Designing a nanobody against a bacterial HEPN domain protein

The target is a bacterial HEPN domain-containing protein.

Target sequence: MGTPPNEAVKYRLQRAEEAYHDALTLAESGGWNSCVNRLYYSCFYAVSALLLKDNLSSPKHTGVRGIFNKEYVRTGIISKDHARLYNDLFERRQEADYGDFVYFEESEISPLLPQVKDLLDSITRILVQD

Starting nanobody: QVQLQESGGGLVQAGGSLRLSCAASGTISKLYAMGWYRQAPGKEREFVAAIVFNLITVYADSVKGRFTISRDNAKNTVYLQMNSLKPEDTAVYYCAVFDILNLRSGEYAYWGQGTQVTVSS

A model of the two together, with the target as the first chain:
Amino acid sequence: MGTPPNEAVKYRLQRAEEAYHDALTLAESGGWNSCVNRLYYSCFYAVSALLLKDNLSSPKHTGVRGIFNKEYVRTGIISKDHARLYNDLFERRQEADYGDFVYFEESEISPLLPQVKDLLDSITRILVQD
Amino acid sequence: QVQLQESGGGLVQAGGSLRLSCAASGTISKLYAMGWYRQAPGKEREFVAAIVFNLITVYADSVKGRFTISRDNAKNTVYLQMNSLKPEDTAVYYCAVFDILNLRSGEYAYWGQGTQVTVSS
Repeated sequence: MGTPPNEAVKYRLQRAEEAYHDALTLAESGGWNSCVNRLYYSCFYAVSALLLKDNLSSPKHTGVRGIFNKEYVRTGIISKDHARLYNDLFERRQEADYGDFVYFEESEISPLLPQVKDLLDSITRILVQD
Repeated sequence: QVQLQESGGGLVQAGGSLRLSCAASGTISKLYAMGWYRQAPGKEREFVAAIVFNLITVYADSVKGRFTISRDNAKNTVYLQMNSLKPEDTAVYYCAVFDILNLRSGEYAYWGQGTQVTVSS
């Protein structure tokens, strides 16, 4: 038997914040490729929490993205700007993890930090509304 | 057991600023949030702002952009910076510890005693 749904949702939000905190630490150290990875996972965990609250899930990253776009972005629940952010991080994480000679610079990644924070806040606001 | 003590309320002119503080003593579950509610005379208590874990913040629409919640984990203290205050912000402000997924009154673990904020025209 799994964790009760509300506890699992809160756990995923906690993982999202932990990943965001790690991204901030990596940015301070100049580790921009690793920072992108942590920013992606921060968003992924928050999006997964949102899906789980509505009894939705997928075992694949592409599945999570597909459900997110269909159920929350196309419906207007999540803004198009936040959708572009998530999709951009999805693609950059692939480049950072598996690409040869990929080096992200501060100017590319630093602006994403406040945008990811805004996405986490927005998802959390949706989750705590009655 | 959590005890909450608010401070920083007072009388201020419209357009002014105040900073509320809430010091917490005791143990707070990491799955709970700290935040602020307010109650004007004759009205129901309403949500103002919360900080979830250490970084995530949520605001009521009526205060977004004017109020900022923050946390000092070393002092176990939450702050509410209130800028561009309006007469409509007049209320008793309560610090609260609550379950992050439930904002109904029965779901809060603890409330402070409240601090009065009065914004004059």

The site is helical, spanning target residues N6 to E17 and K117 to V128. Numbering runs sequentially along each chain, without an antibody scheme. All structures and binding outcomes here are computational predictions, not laboratory measurements. Each step makes substitutions in the nanobody and is compared with the reference, the best design so far, initially the starting sequence.

1. Problem: How does F53S+L101Y+R104D compare with the starting design? Solution: It ranks far worse, and the model cannot place it reliably. In the reference, CDR2's F53 rests against target L13, Q14 and E17, while CDR3's L101 covers target N6, V9, K10 and L127. R104 has no lasting partner. Making both hydrophobic anchors more polar may be costly, though no substitution is isolated.

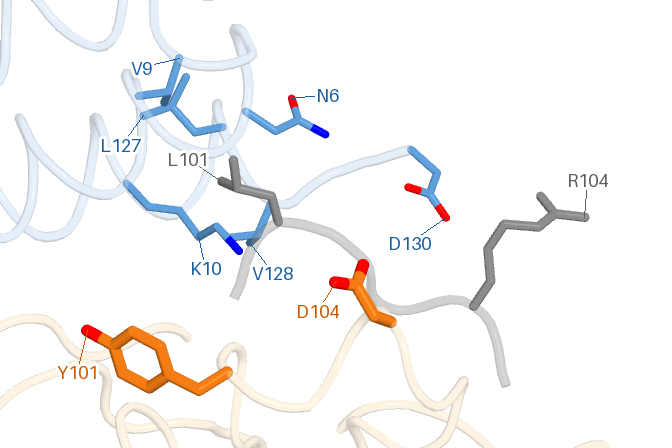
L101Y+R104D overlaid on the reference pose near target V9, K10, L127 and V128, with old side chains gray, new ones orange and target residues blue. Only one of the repeated predictions is pictured each time, with dashes for its possible hydrogen bonds; only those that persist from model to model count as bonds in the text.

2. Problem: What does D99G do in CDR3? Solution: It is predicted to diminish binding sharply, leaving no dependable pose. D99 forms a salt bridge with target K10, despite lying near the similarly charged target E7. Glycine removes the charge and may loosen the loop, suggesting that the aspartate's benefits outweigh the repulsion.

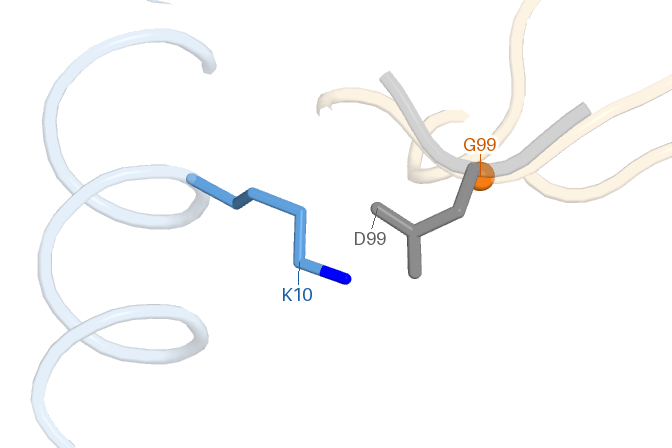
D99G overlaid on the reference pose beside target K10.

3. Problem: How does N54G+I56T+L103A fare? Solution: It underperforms badly in silico, with its placement uncertain. In the reference, N54 and I56 of CDR2 make backbone hydrogen bonds to target E17. I56 also lies against target L120 and T124, and CDR3's L103 against target V128. Smaller side chains plausibly sacrifice hydrophobic contact, while glycine could unsettle the backbone.

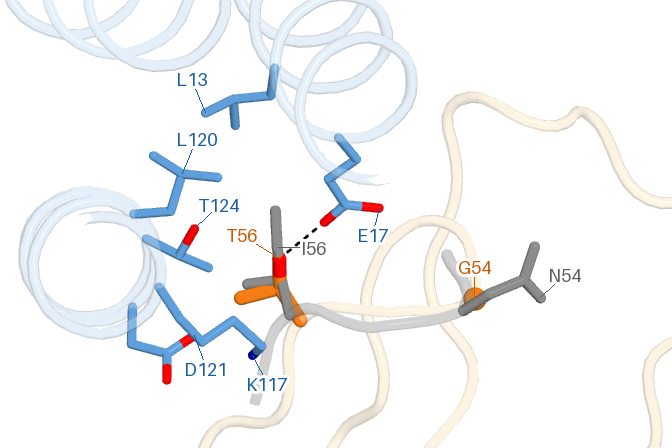
I56T and N54G near target L13, E17, L120 and T124.

4. Problem: What follows from D99L+R104K? Solution: This is expected to be a much weaker binder, without a trustworthy pose. Lysine preserves the charge at a position with no stable contact, whereas leucine cannot form D99's salt bridge to target K10. The latter is the likelier cause, consistent with step 2.

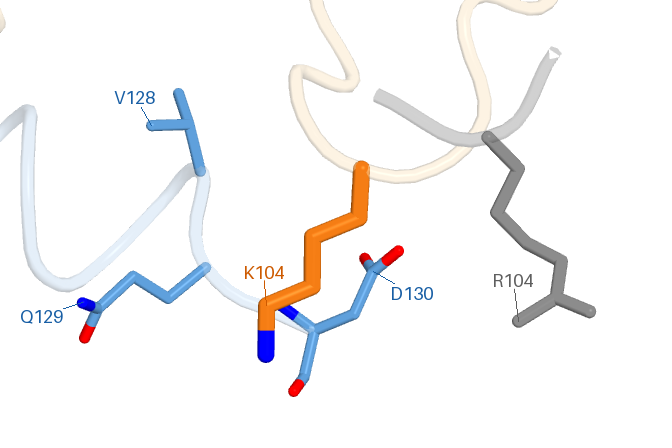
R104K overlaid on the reference pose near target V128, Q129 and D130.

5. Problem: What happens with V52R+D99W? Solution: The variant ranks far worse and finds no convincing pose. V52 in CDR2 only grazes target E17 and T124, and a long arginine may not fit there. Tryptophan again removes the acid facing target K10, although the two effects cannot be separated.

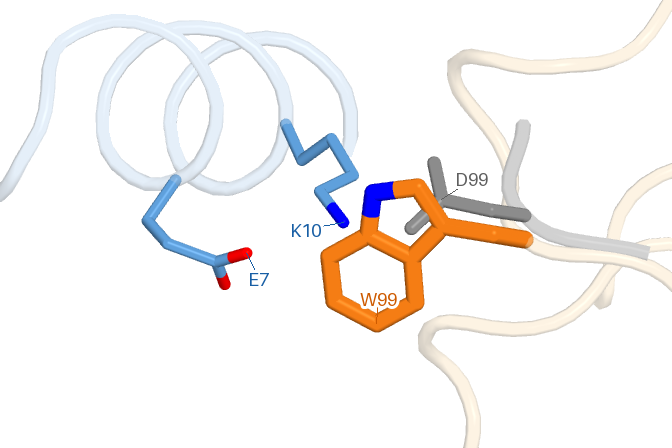
D99W overlaid on the reference pose near target E7 and K10.

6. Problem: How does F53V+Y59F+L103R affect the design? Solution: It is predicted to diminish binding greatly, and the arrangement becomes uncertain. Valine offers less surface than F53 to target L13, Q14 and E17, and arginine puts charge where L103 meets the nonpolar target V128. Y59 bonds to target R125 through its backbone, so losing its hydroxyl seems a less likely cause.

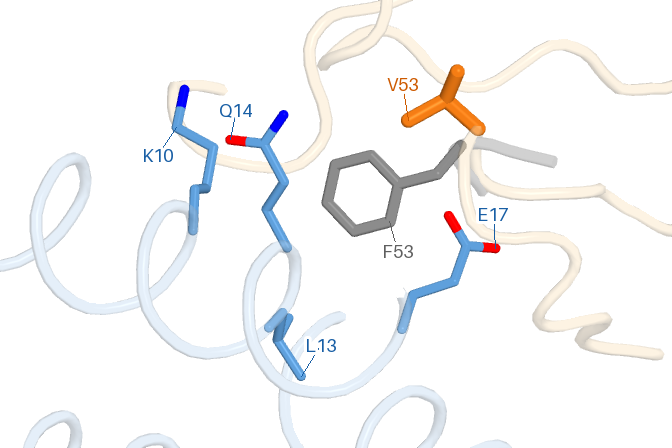
F53V overlaid on the reference pose near target L13, Q14 and E17.

7. Problem: What is the effect of T57R in CDR2? Solution: It underperforms severely in silico, with no reliable pose. T57 hydrogen-bonds to target D121 through both backbone and side chain. Arginine might seem suited to an aspartate, but it is probably too long for this close pairing and brings positive charge near target K117.

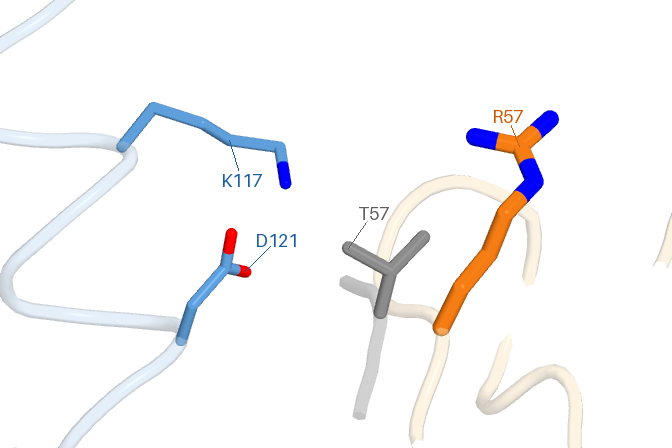
T57R beside target K117 and D121.

8. Problem: Where does R104M in CDR3 leave the design? Solution: It is predicted to boost binding and becomes the reference. Arginine had no consistent partner, while methionine settles against target V128, a natural match for a flexible nonpolar chain. Elsewhere, D99 gains packing against target K10, and L101 loses touch with target V9 and L127.

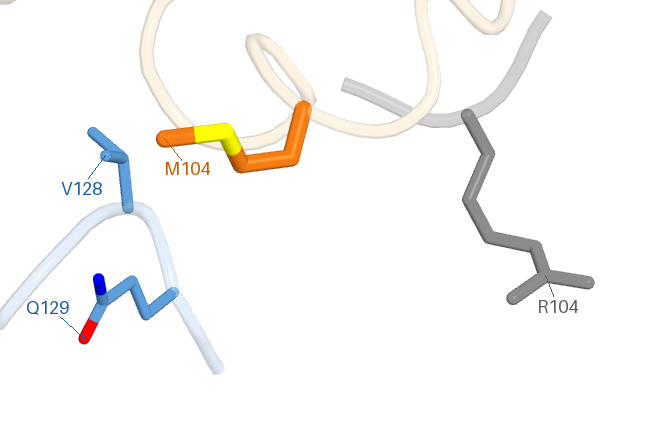
R104M near target V128 and Q129, with the earlier binder superimposed.

9. Problem: How does Y32E+N54Y+L101F perform? Solution: It outperforms the reference in silico, and all three substitutions carry forward. F101 keeps leucine's contacts with target N6 and K10 and recovers V9 and L127, plausibly because the ring fills more of this patch. Y54 retains the backbone bond to target E17, while CDR1 position 32 has no firm contact before or after. D99 loses its extra packing against target K10. Credit belongs to the combination.

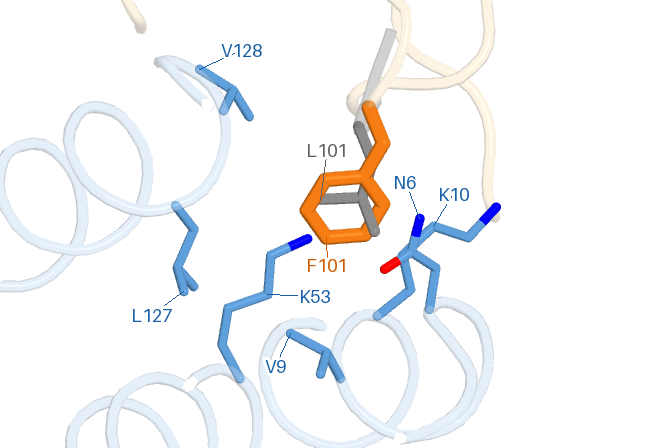
L101F among target N6, V9, K10 and L127.

10. Problem: What comes of I56L+V58F in CDR2? Solution: The pair ranks far worse. Unlike isoleucine, L56 neither touches target E17 nor makes the backbone bond to it, lying instead against D121 and T124. F58 adds target V128 to valine's contacts with T124 and R125. The altered shapes may displace the loop, so extra contact need not mean better fit.

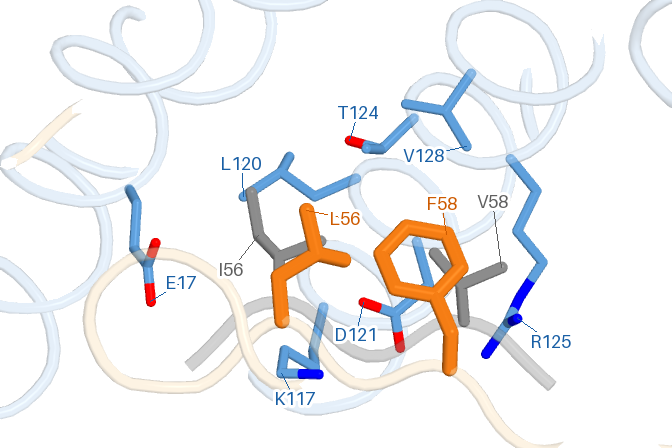
I56L+V58F near target E17, D121, T124, R125 and V128.

11. Problem: How does L31T+F53L+I100L measure up? Solution: A much weaker binder is expected. L53 keeps target Q14 and E17 but loses L13, and position 100 trades target K10 for T124 while retaining V128. CDR1's T31 meets target K10 more fully than leucine did. Y54 and L55 gain contact with target E17 and Y20 respectively, while V58 leaves target R125. Losing the ring against L13 is a plausible but unisolated cause.

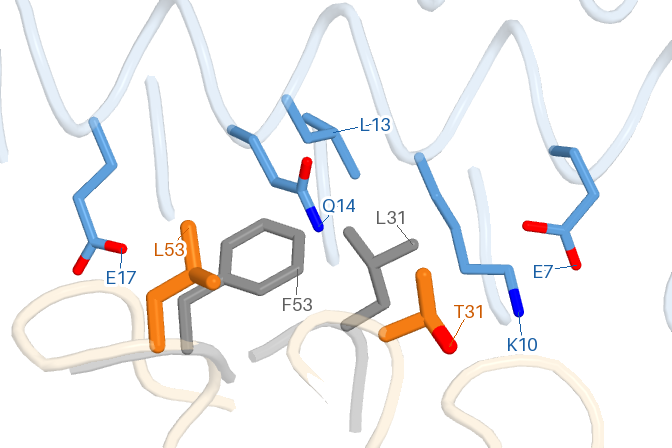
F53L and L31T near target K10, L13, Q14 and E17.

12. Problem: What does F53W+T57F change? Solution: It is predicted to diminish binding substantially. W53 touches the same target residues as phenylalanine. F57 keeps the backbone bond to target D121 but lacks threonine's side-chain hydrogen bonds to K117 and D121, and I56 loses its backbone bond to target E17. The missing hydroxyl may matter most, though tryptophan's bulk could contribute.

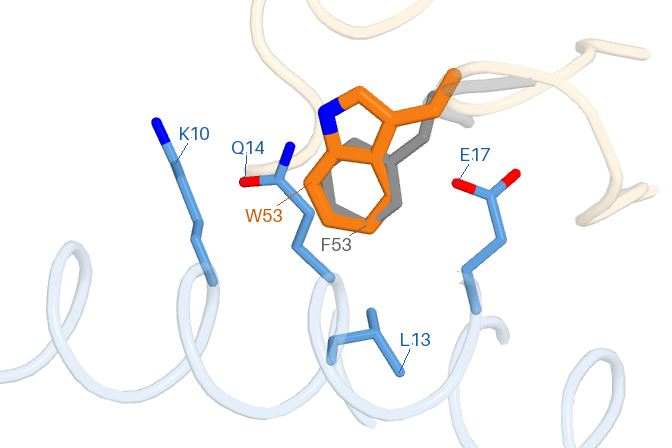
F53W beside target L13, Q14 and E17.

13. Problem: How does L103Y alone fare? Solution: It ranks far below the reference. Tyrosine touches target V128 just as leucine does, and the binder's E32 now lies near the similarly charged target E7. The larger ring may shift the binder, but the contacts do not clearly explain so large a drop.

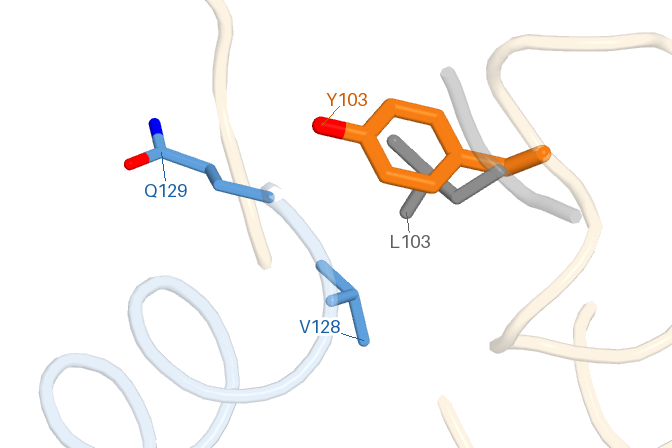
L103Y beside target V128 and Q129.

14. Problem: What results from I100L+L103I in CDR3? Solution: This is expected to be a stronger binder and becomes the reference. L100 keeps target K10 and V128, while I103 only brushes V128. F101 now reaches target K53, M104 regains a lapsed contact with target V128, and D99 no longer sits near target E7, although V58 loses target R125. The two isomer swaps seem to reseat the loop. I100L also appears in step 11, so its companions evidently matter.

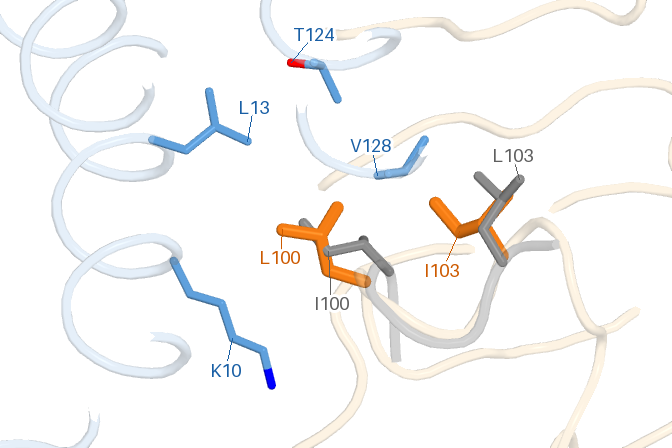
I100L+L103I near target K10, L13, T124 and V128.

15. Problem: What is the outcome of Y54V+F101L+I103L? Solution: It underperforms markedly in silico. F101 spans target N6, V9, K10, K53 and L127, whereas L101 merely skims K10. V54 keeps the backbone bond to target E17, and L103 and V58 regain contact with target V128 and R125 respectively. The vacated patch at position 101 is the likeliest explanation, though it is not tested alone.

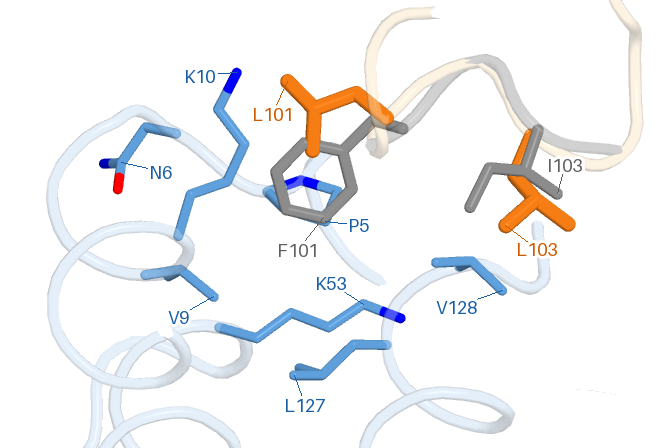
F101L and I103L near target V9, K10, K53, L127 and V128.

16. Problem: What does E32F do in CDR1? Solution: The variant ranks worse, and glutamate stays. In this reference, E32 lies against target K10 and forms a salt bridge with it, while phenylalanine finds no lasting partner. V58 regains target R125, but D99 is again near target E7. The comparison suggests that a second acid beside K10 helps.

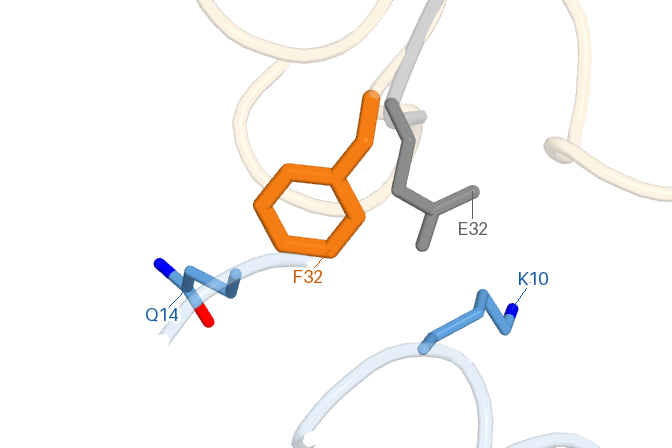
E32F near target K10 and Q14.

The best design comes from step 14 and carries Y32E+N54Y+I100L+L101F+L103I+R104M. It ranks far better than the start, and its interface is predicted with confidence.

Final nanobody: QVQLQESGGGLVQAGGSLRLSCAASGTISKLEAMGWYRQAPGKEREFVAAIVFYLITVYADSVKGRFTISRDNAKNTVYLQMNSLKPEDTAVYYCAVFDLFNIMSGEYAYWGQGTQVTVSS

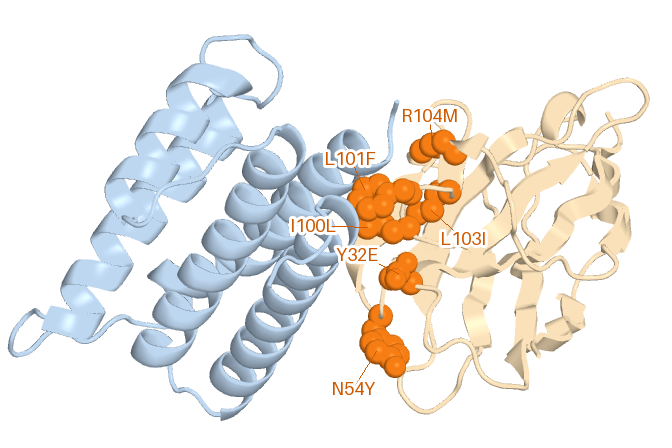
The final complex, with the target pale blue, the binder pale orange and side chains that differ from the start shown as orange spheres.

For this target, the predictions favor a closely fitted CDR2, with backbone hydrogen bonds from positions 54 to 56 to target E17 and from Y59 to target R125, which also pairs with framework D61. They favor a small hydroxyl side chain, T57, at target K117 and D121, and acids at binder positions 32 and 99 facing target K10.

The preferred nonpolar contacts are F53 over target L13, I56 against target L13, L120 and T124, F101 across the target's V9 and L127 patch, and L100 and M104 against target V128, with I103 alongside. Several of these preferences rest on combined substitutions.

The clearest things to avoid are glycine at 99, arginine at 57, tyrosine at 103 and phenylalanine at 32, each unfavorable on its own in the predictions. Combined substitutions also caution against other uncharged residues at 99, replacing F53 or I56, enlarging V58 and shrinking F101.